How can a small helical protein hold on to a surface where acidic and polar side chains lie interspersed with hydrophobic ones? Covering a greasy patch usually pays, but any polar group that loses its water along the way needs a new partner. That was the problem posed by this site on a cupin domain-containing protein from Actinomycetota.

The target sequence was: MKMFVRRHFLIATFVLVSIAGCANESSTAPAVSSQNLLDKVDYTILGDKFSYPATDSPQITSAVITIPAGKETGWHLHEAPLYAYILEGVLEVTYKKVDGTEITNTYNSGEAIMEALQIEHNGKNNTKSDVKILVVSIGSPDLQNTVKLP

The starting design, a 68-residue minibinder, was: SYERTKAYVREKLDRVQARLKDLGVPGVDETLDAARELVEGLGPDELYDFNMALTPWFGEVVVAAEHQ

Backbone model:
């Protein structure tokens, strides 16, 4: 009775309320919501396809990186897929592809990316406030999460 | 860059060769010499793909630290 009567009353109440005042009802109750940052992505930010490491021994590593105003990460690459989410600030990243192409992208607070894989890059904070980045390396024992370059 | 990527690949090949020789694997020098010759002739896209394929194998052979 309660489930059927409750659904029946809700349907009847909804129809009556919807006819008379639908717009007013929608403004009063917060609900669980979601907004995709990435959705079924299998390519890096540079368009290269990637795969999960083929391992029975997964090694997830996660950190918050802080880049102070005017500082930079230094040139590096990743052997493991890396998810990055910009928690705070504006990050400028320059990539040097193998063919010599240089690409510079800007990532704002609230953006998520799958970082370039096996491609050298350098992150710079050209702003006057901190940049904070949540990183997640999807690793395995046989992959180096980050390889610093001279 | 192309030159830095080649250097990175050459270093991996050198370390694989050293490791396989330590393990007593026969024919390592001939095999790695052929691989180096191949790498020197690769264009940028092929070099990228070669490095992507090489990296897990390099890790298995050289970086398998839990067996050492």
């Amino acid at each position: 009775m309660k489930m059927f009567v409750r659904r029946h009353f809700l349907i009847a109440t909804f129809v009556l309320v919807s006819i008379a005042g639908c717009a007013n009802e929608s403004s009063t109750a917060p609900a669980v919501s979601s907004q995709n940052l990435l959705d079924k992505v299998d390519y890096t930010i540079l368009g290269d396809k990637f795969s999960y490491p083929a391992t029975d021994s997964p090694q997830i590593t996660s950190a918050v990186i802080t880049i102070p105003a005017g500082k930079e990460t230094g040139w590096h690459l990743h052997e493991a897929p890396l998810y990055a989410y910009i928690l705070e600030g504006v990050l400028e990243v320059t990539y040097k592809k193998v063919d010599g192409t240089e690409i510079t992208n800007t990532y704002n607070s609230g953006e998520a990316i799958m970082e370039a894989l096996q491609i050298e890059h350098n992150g710079k904070n050209n702003t006057k406030s901190d940049v904070k980045i949540l990183v997640v390396s999807i690793g395995s024992p046989d992959l180096q999460n980050t390889v610093k370059l001279p | 860059s192309y030159e830095r990527t080649k250097a990175y690949v050459r270093e991996k090949l050198d370390r694989v060769q050293a490791r396989l020789k330590d393990l007593g694997v026969p024919g390592v020098d001939e095999t790695l010499d052929a691989a180096r010759e191949l790498v020197e002739g690769l264009g940028p896209d092929e070099l990228y793909d070669f490095n992507m394929a090489l990296t897990p194998w390099f890790g298995e052979v050289v970086v398998a630290a839990e067996h050492q």

Every structure here was computed, and every statement about binding was inferred from those predictions, with nothing measured. The binder faced the target with its N-terminus and its first and third helices, and each candidate made one replacement in the best design so far.

The first candidate was Arg4Ala, in helix 1, where the arginine lay against target Glu120 and formed a salt bridge with it. Predicted binding stayed about level, and the starting design was retained. Alanine hardly reached Glu120, and binder Ser1 lost a hydrogen bond to that glutamate, so these contacts seemed to offer little net benefit.

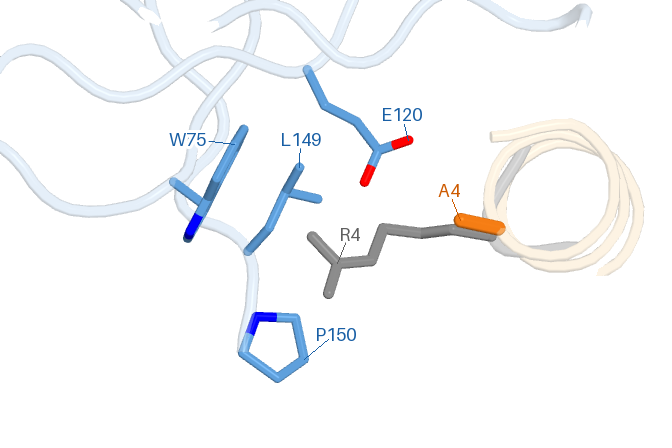
Arg4Ala is shown with the old side chain in gray, the new one in orange, and target Trp75, Glu120, Leu149 and Pro150 in blue. Dashes in these pictures mark polar contacts in a single prediction; the discussion ignores those that don't recur across predictions.

Arg4His exchanged the same salt-bridging arginine for a ring. Following this replacement, the target was expected to be bound about as well as before, so arginine stayed. Histidine rested on target Glu120 and hydrogen-bonded to it. Both candidates suggested that a positive charge was optional here.

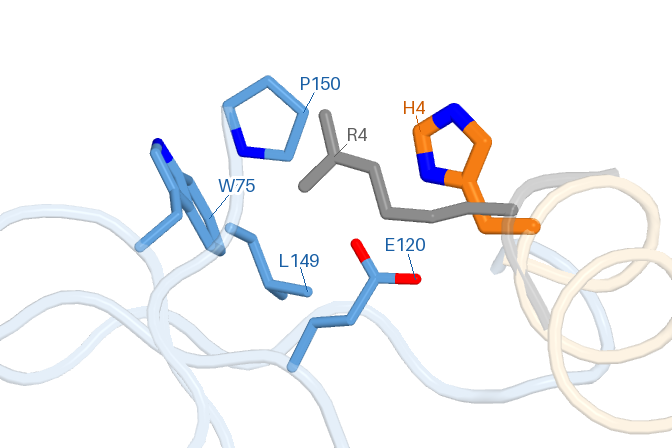
Arg4His is shown with target Trp75, Glu120, Leu149 and Pro150.

Tyr48Lys, in helix 3, replaced a tyrosine that contacted target Asp48, Val98, Gln118 and Ile119 and hydrogen-bonded to the backbone of Leu117. Once lysine was introduced, the modelled interaction weakened. The complex could not be placed reliably, but a flexible, charged chain was probably a poor substitute for that broad ring.

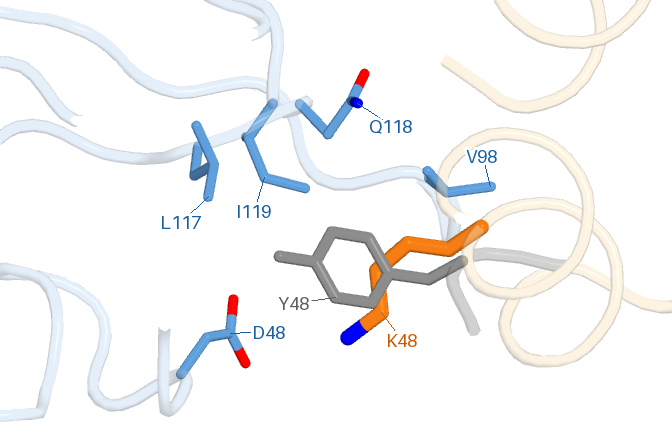
Tyr48Lys appears with target Asp48, Val98, Leu117, Gln118 and Ile119.

One turn along, Met52Asn replaced a methionine lying against target Leu117 and Gln118. This variant's computed binding was far stronger than that of the best design so far, and it was carried forward. Asparagine hydrogen-bonded to target Gln118, as did binder Lys12, which gave up its salt bridge to target Glu79. Binder Tyr8 gained packing against target Glu79 and Val147, while binder Ser1 and Tyr48 lost bonds to the target backbone. An amide plausibly suited the neighbouring glutamine, although the wider rearrangement may have mattered as much.

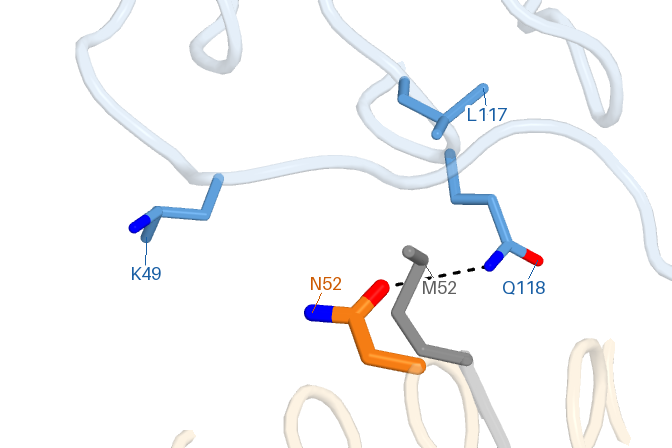
Met52Asn is drawn beside target Lys49, Leu117 and Gln118.

Phe58Asn, also in helix 3, replaced a ring resting on target Asp142. With it applied, predicted binding was greatly reduced. No dependable arrangement of the complex emerged, so I could only infer that the ring supplied packing that a small amide could not.

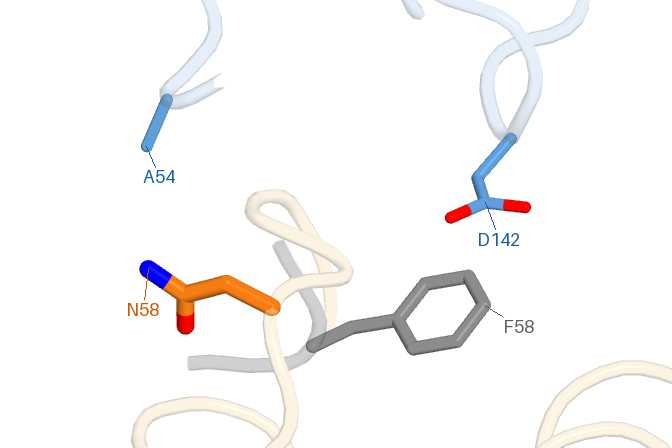
Phe58Asn is shown with target Ala54 and Asp142.

Pro56Gln changed a helix 3 proline that only grazed target Ala54. Predicted binding went up, and Gln56 joined Asn52 in the best design so far. Glutamine hydrogen-bonded to the backbone of target Tyr52, although binder Asn51 and Asn52 each lost a bond to target Gln118. The gain could have come from the new bond, or from relieving the helix of a proline, which lacks a backbone amide hydrogen.

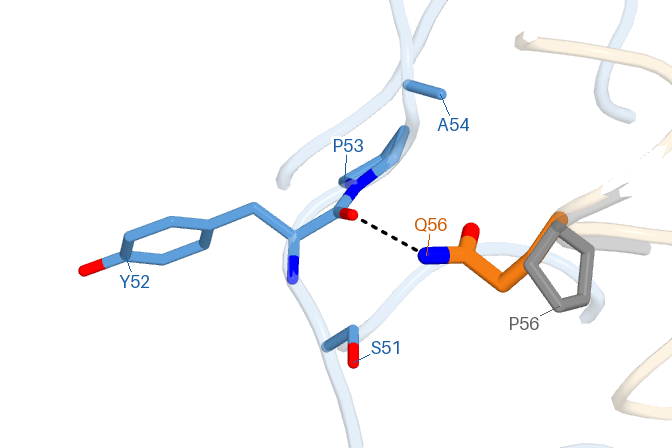
Pro56Gln appears with target Ser51, Tyr52, Pro53 and Ala54.

Back in helix 1, Arg15Asn replaced an arginine that formed a salt bridge with target Glu79, hydrogen-bonded to the backbone of Asp142 and leaned on Gln144. Following this change, the target was expected to be bound far less well. The binder's placement was too uncertain to read contacts from, but asparagine presumably lacked the reach and charge to link those partners.

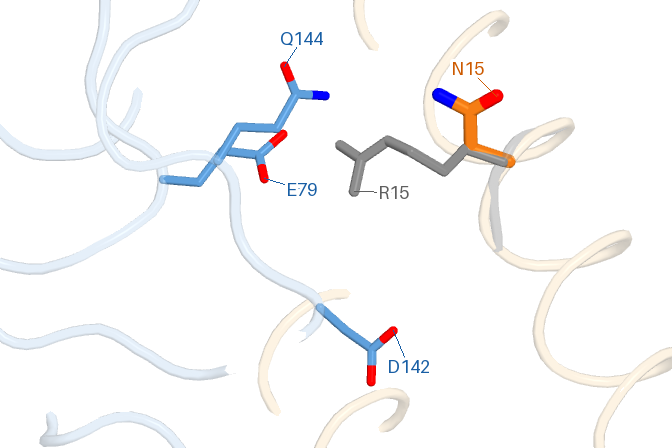
Arg15Asn is laid onto the earlier design's pose, with target Glu79, Asp142 and Gln144.

Arg15Ser replaced the same arginine, with its links to target Glu79, Asp142 and Gln144. Once serine was in place, the computed interaction weakened. Serine found no lasting partner, and binder Thr55 came away from target Leu143. Neither short, neutral residue seemed able to do the arginine's work.

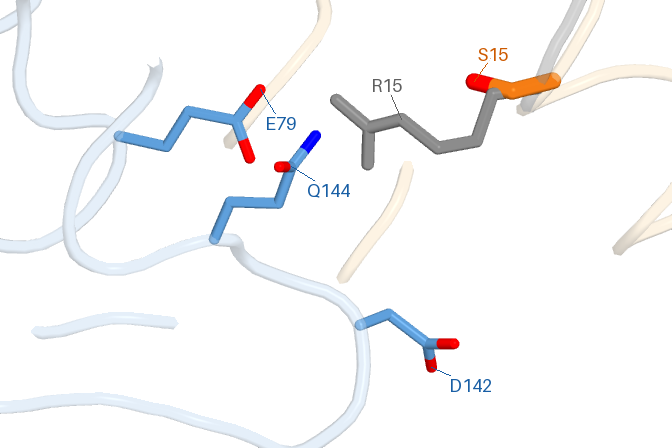
Arg15Ser is shown with target Glu79, Asp142 and Gln144.

Ser1His altered the N-terminal loop, where serine hydrogen-bonded to target Glu120 and paired backbone to backbone with Lys97. For this variant, modelled binding was weaker than for the best design so far. Histidine contacted target Lys96, Lys97, Val98 and Glu120, hydrogen-bonding to the glutamate and both lysine backbones, while binder Arg4 left target Leu149. These plentiful contacts did not readily explain the decline.

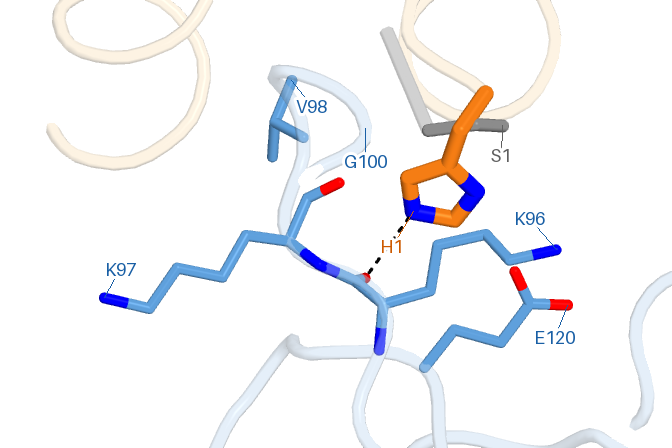
Ser1His is drawn with target Lys96, Lys97, Val98, Gly100 and Glu120.

Val62Glu replaced a helix 3 valine that just brushed target Asp142. With glutamate there, predicted binding was sharply reduced. The new side chain pressed against Asp142, bringing negative charges together. Binder Arg19 lost its packing and salt bridge with that aspartate, and binder Thr55 lost target Leu143. Charge repulsion was the likely cause.

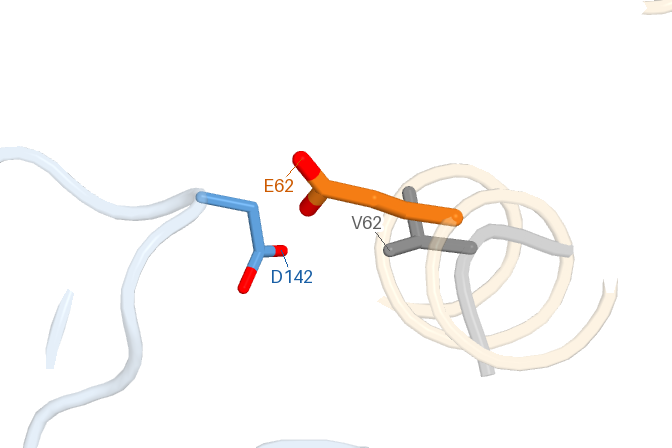
Val62Glu appears beside target Asp142.

Val16Ile enlarged a helix 1 residue that had no consistent contact with the target. Computed binding stayed roughly where it was, and valine was kept. Isoleucine found no partner either, which probably explained the tolerance, although binder Ser1 lost a bond to target Glu120 and binder His67 lost contact with target Asp56.

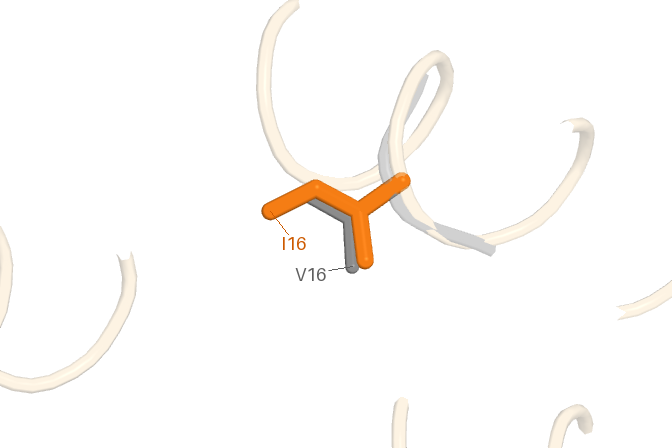
Val16Ile is shown with no target residue near enough to draw.

Arg19Gln, further along helix 1, replaced the arginine that lay against target Asp142 in a salt bridge. Following this replacement, the target was predicted to be bound less well. Glutamine scarcely reached the aspartate, and binder Tyr48, Thr55 and His67 lost packing against target Asp48, Leu143 and Asp56, respectively. The charge pair may have steadied the wider interface.

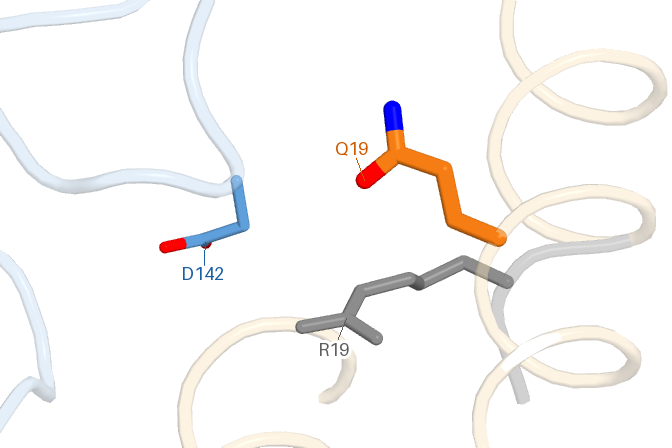
Arg19Gln is drawn with target Asp142.

Arg19Glu reversed the charge of that same partner of target Asp142. Once it was introduced, the modelled interaction weakened. Glutamate made only glancing contact, and binder Thr55 and His67 again lost their packing, though binder Ser1 gained some against target Lys96. Since neutral and acidic replacements both fell short, losing the long, positive side chain seemed the common cause.

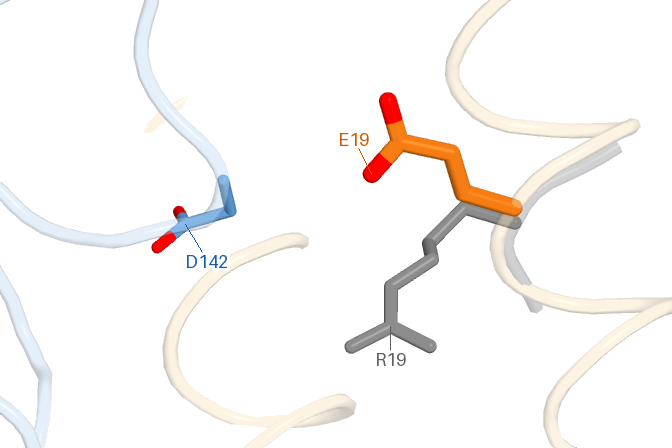
Arg19Glu is drawn with target Asp142.

Val63Tyr, late in helix 3, replaced a valine resting on the target's Thr55. Here the variant's predicted binding was weaker than that of the best design so far. Tyrosine covered target Thr55 and Asp56, but the binder's own Thr55 lost target Leu143. The bulkier ring may have nudged the helix out of position.

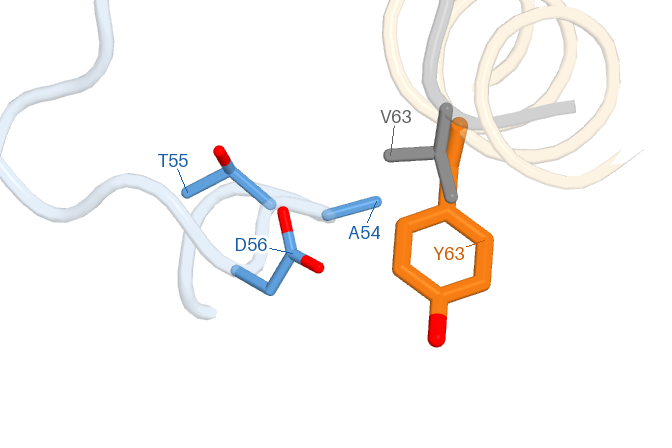
Val63Tyr appears with target Ala54, Thr55 and Asp56.

Asn51Phe replaced a helix 3 amide that hydrogen-bonded to target Gln118. With it applied, computed binding was roughly maintained, and asparagine stayed. The ring settled against target Leu77 and Gln118. Among other shifts, binder Tyr8 lost contacts with those same residues, while binder Lys12 regained its salt bridge to target Glu79. Gains and losses apparently cancelled.

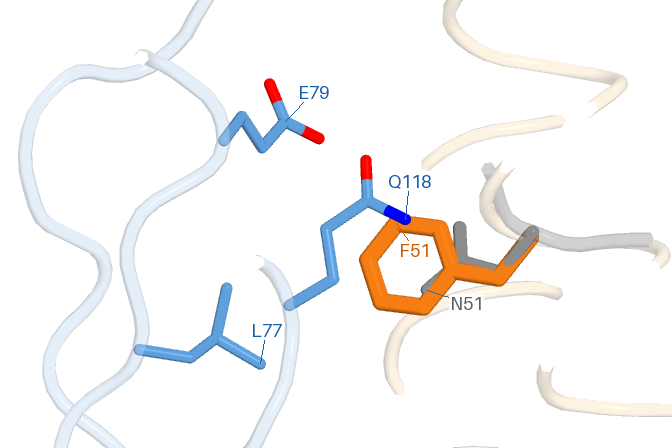
Asn51Phe is shown with target Leu77, Glu79 and Gln118.

Thr5Tyr changed a helix 1 threonine that sat against target Val98. Predicted binding went up, and the replacement was kept. Tyrosine preserved that contact and hydrogen-bonded to the backbone of target Gln118. Binder Tyr48 recovered its bond to the backbone of target Leu117, while binder Ser1 released target Glu120 and rearranged against Lys96 and Lys97. The ring probably helped by covering a hydrophobic residue while delivering a hydroxyl to the backbone beyond.

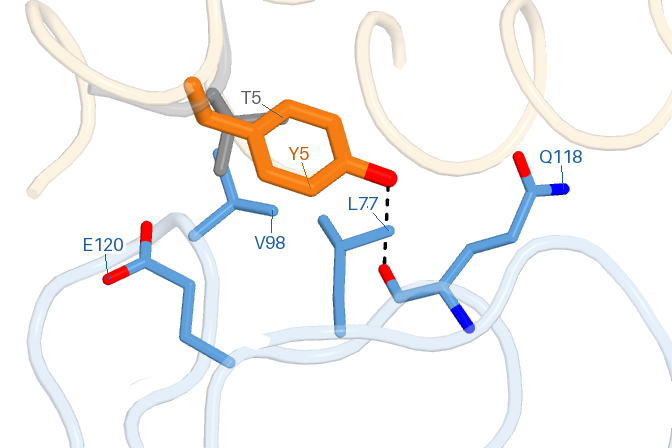
Thr5Tyr appears with target Leu77, Val98, Gln118 and Glu120.

The best design overall carried Thr5Tyr/Met52Asn/Pro56Gln and was predicted to bind far better than the start, with a confidently modelled interface. Its sequence was: SYERYKAYVREKLDRVQARLKDLGVPGVDETLDAARELVEGLGPDELYDFNNALTQWFGEVVVAAEHQ

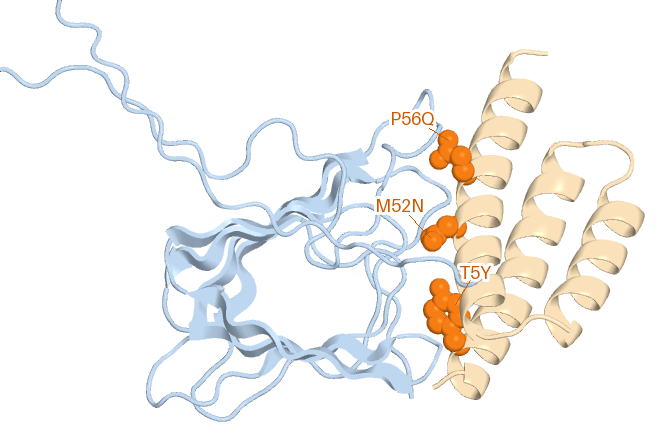
The whole final complex is shown with the target in pale blue, the binder in pale orange, and the Thr5Tyr/Met52Asn/Pro56Gln side chains as orange spheres.

So what did this target want from a binder? The predictions favored long, positive side chains at binder positions 15 and 19, facing target Glu79 and Asp142. They favored tyrosines at binder positions 5 and 48, covering target Val98 while bonding to nearby backbone, and, along helix 3, neutral amides at 52 and 56 and a phenylalanine at 58. Binder positions 4, 16 and 51 tolerated the replacements tried. The changes they disfavored were acids near target Asp142, short neutral residues at binder positions 15 and 58, lysine at 48, and bulky rings at 1 and 63, where touching more of the target came with weaker predicted binding.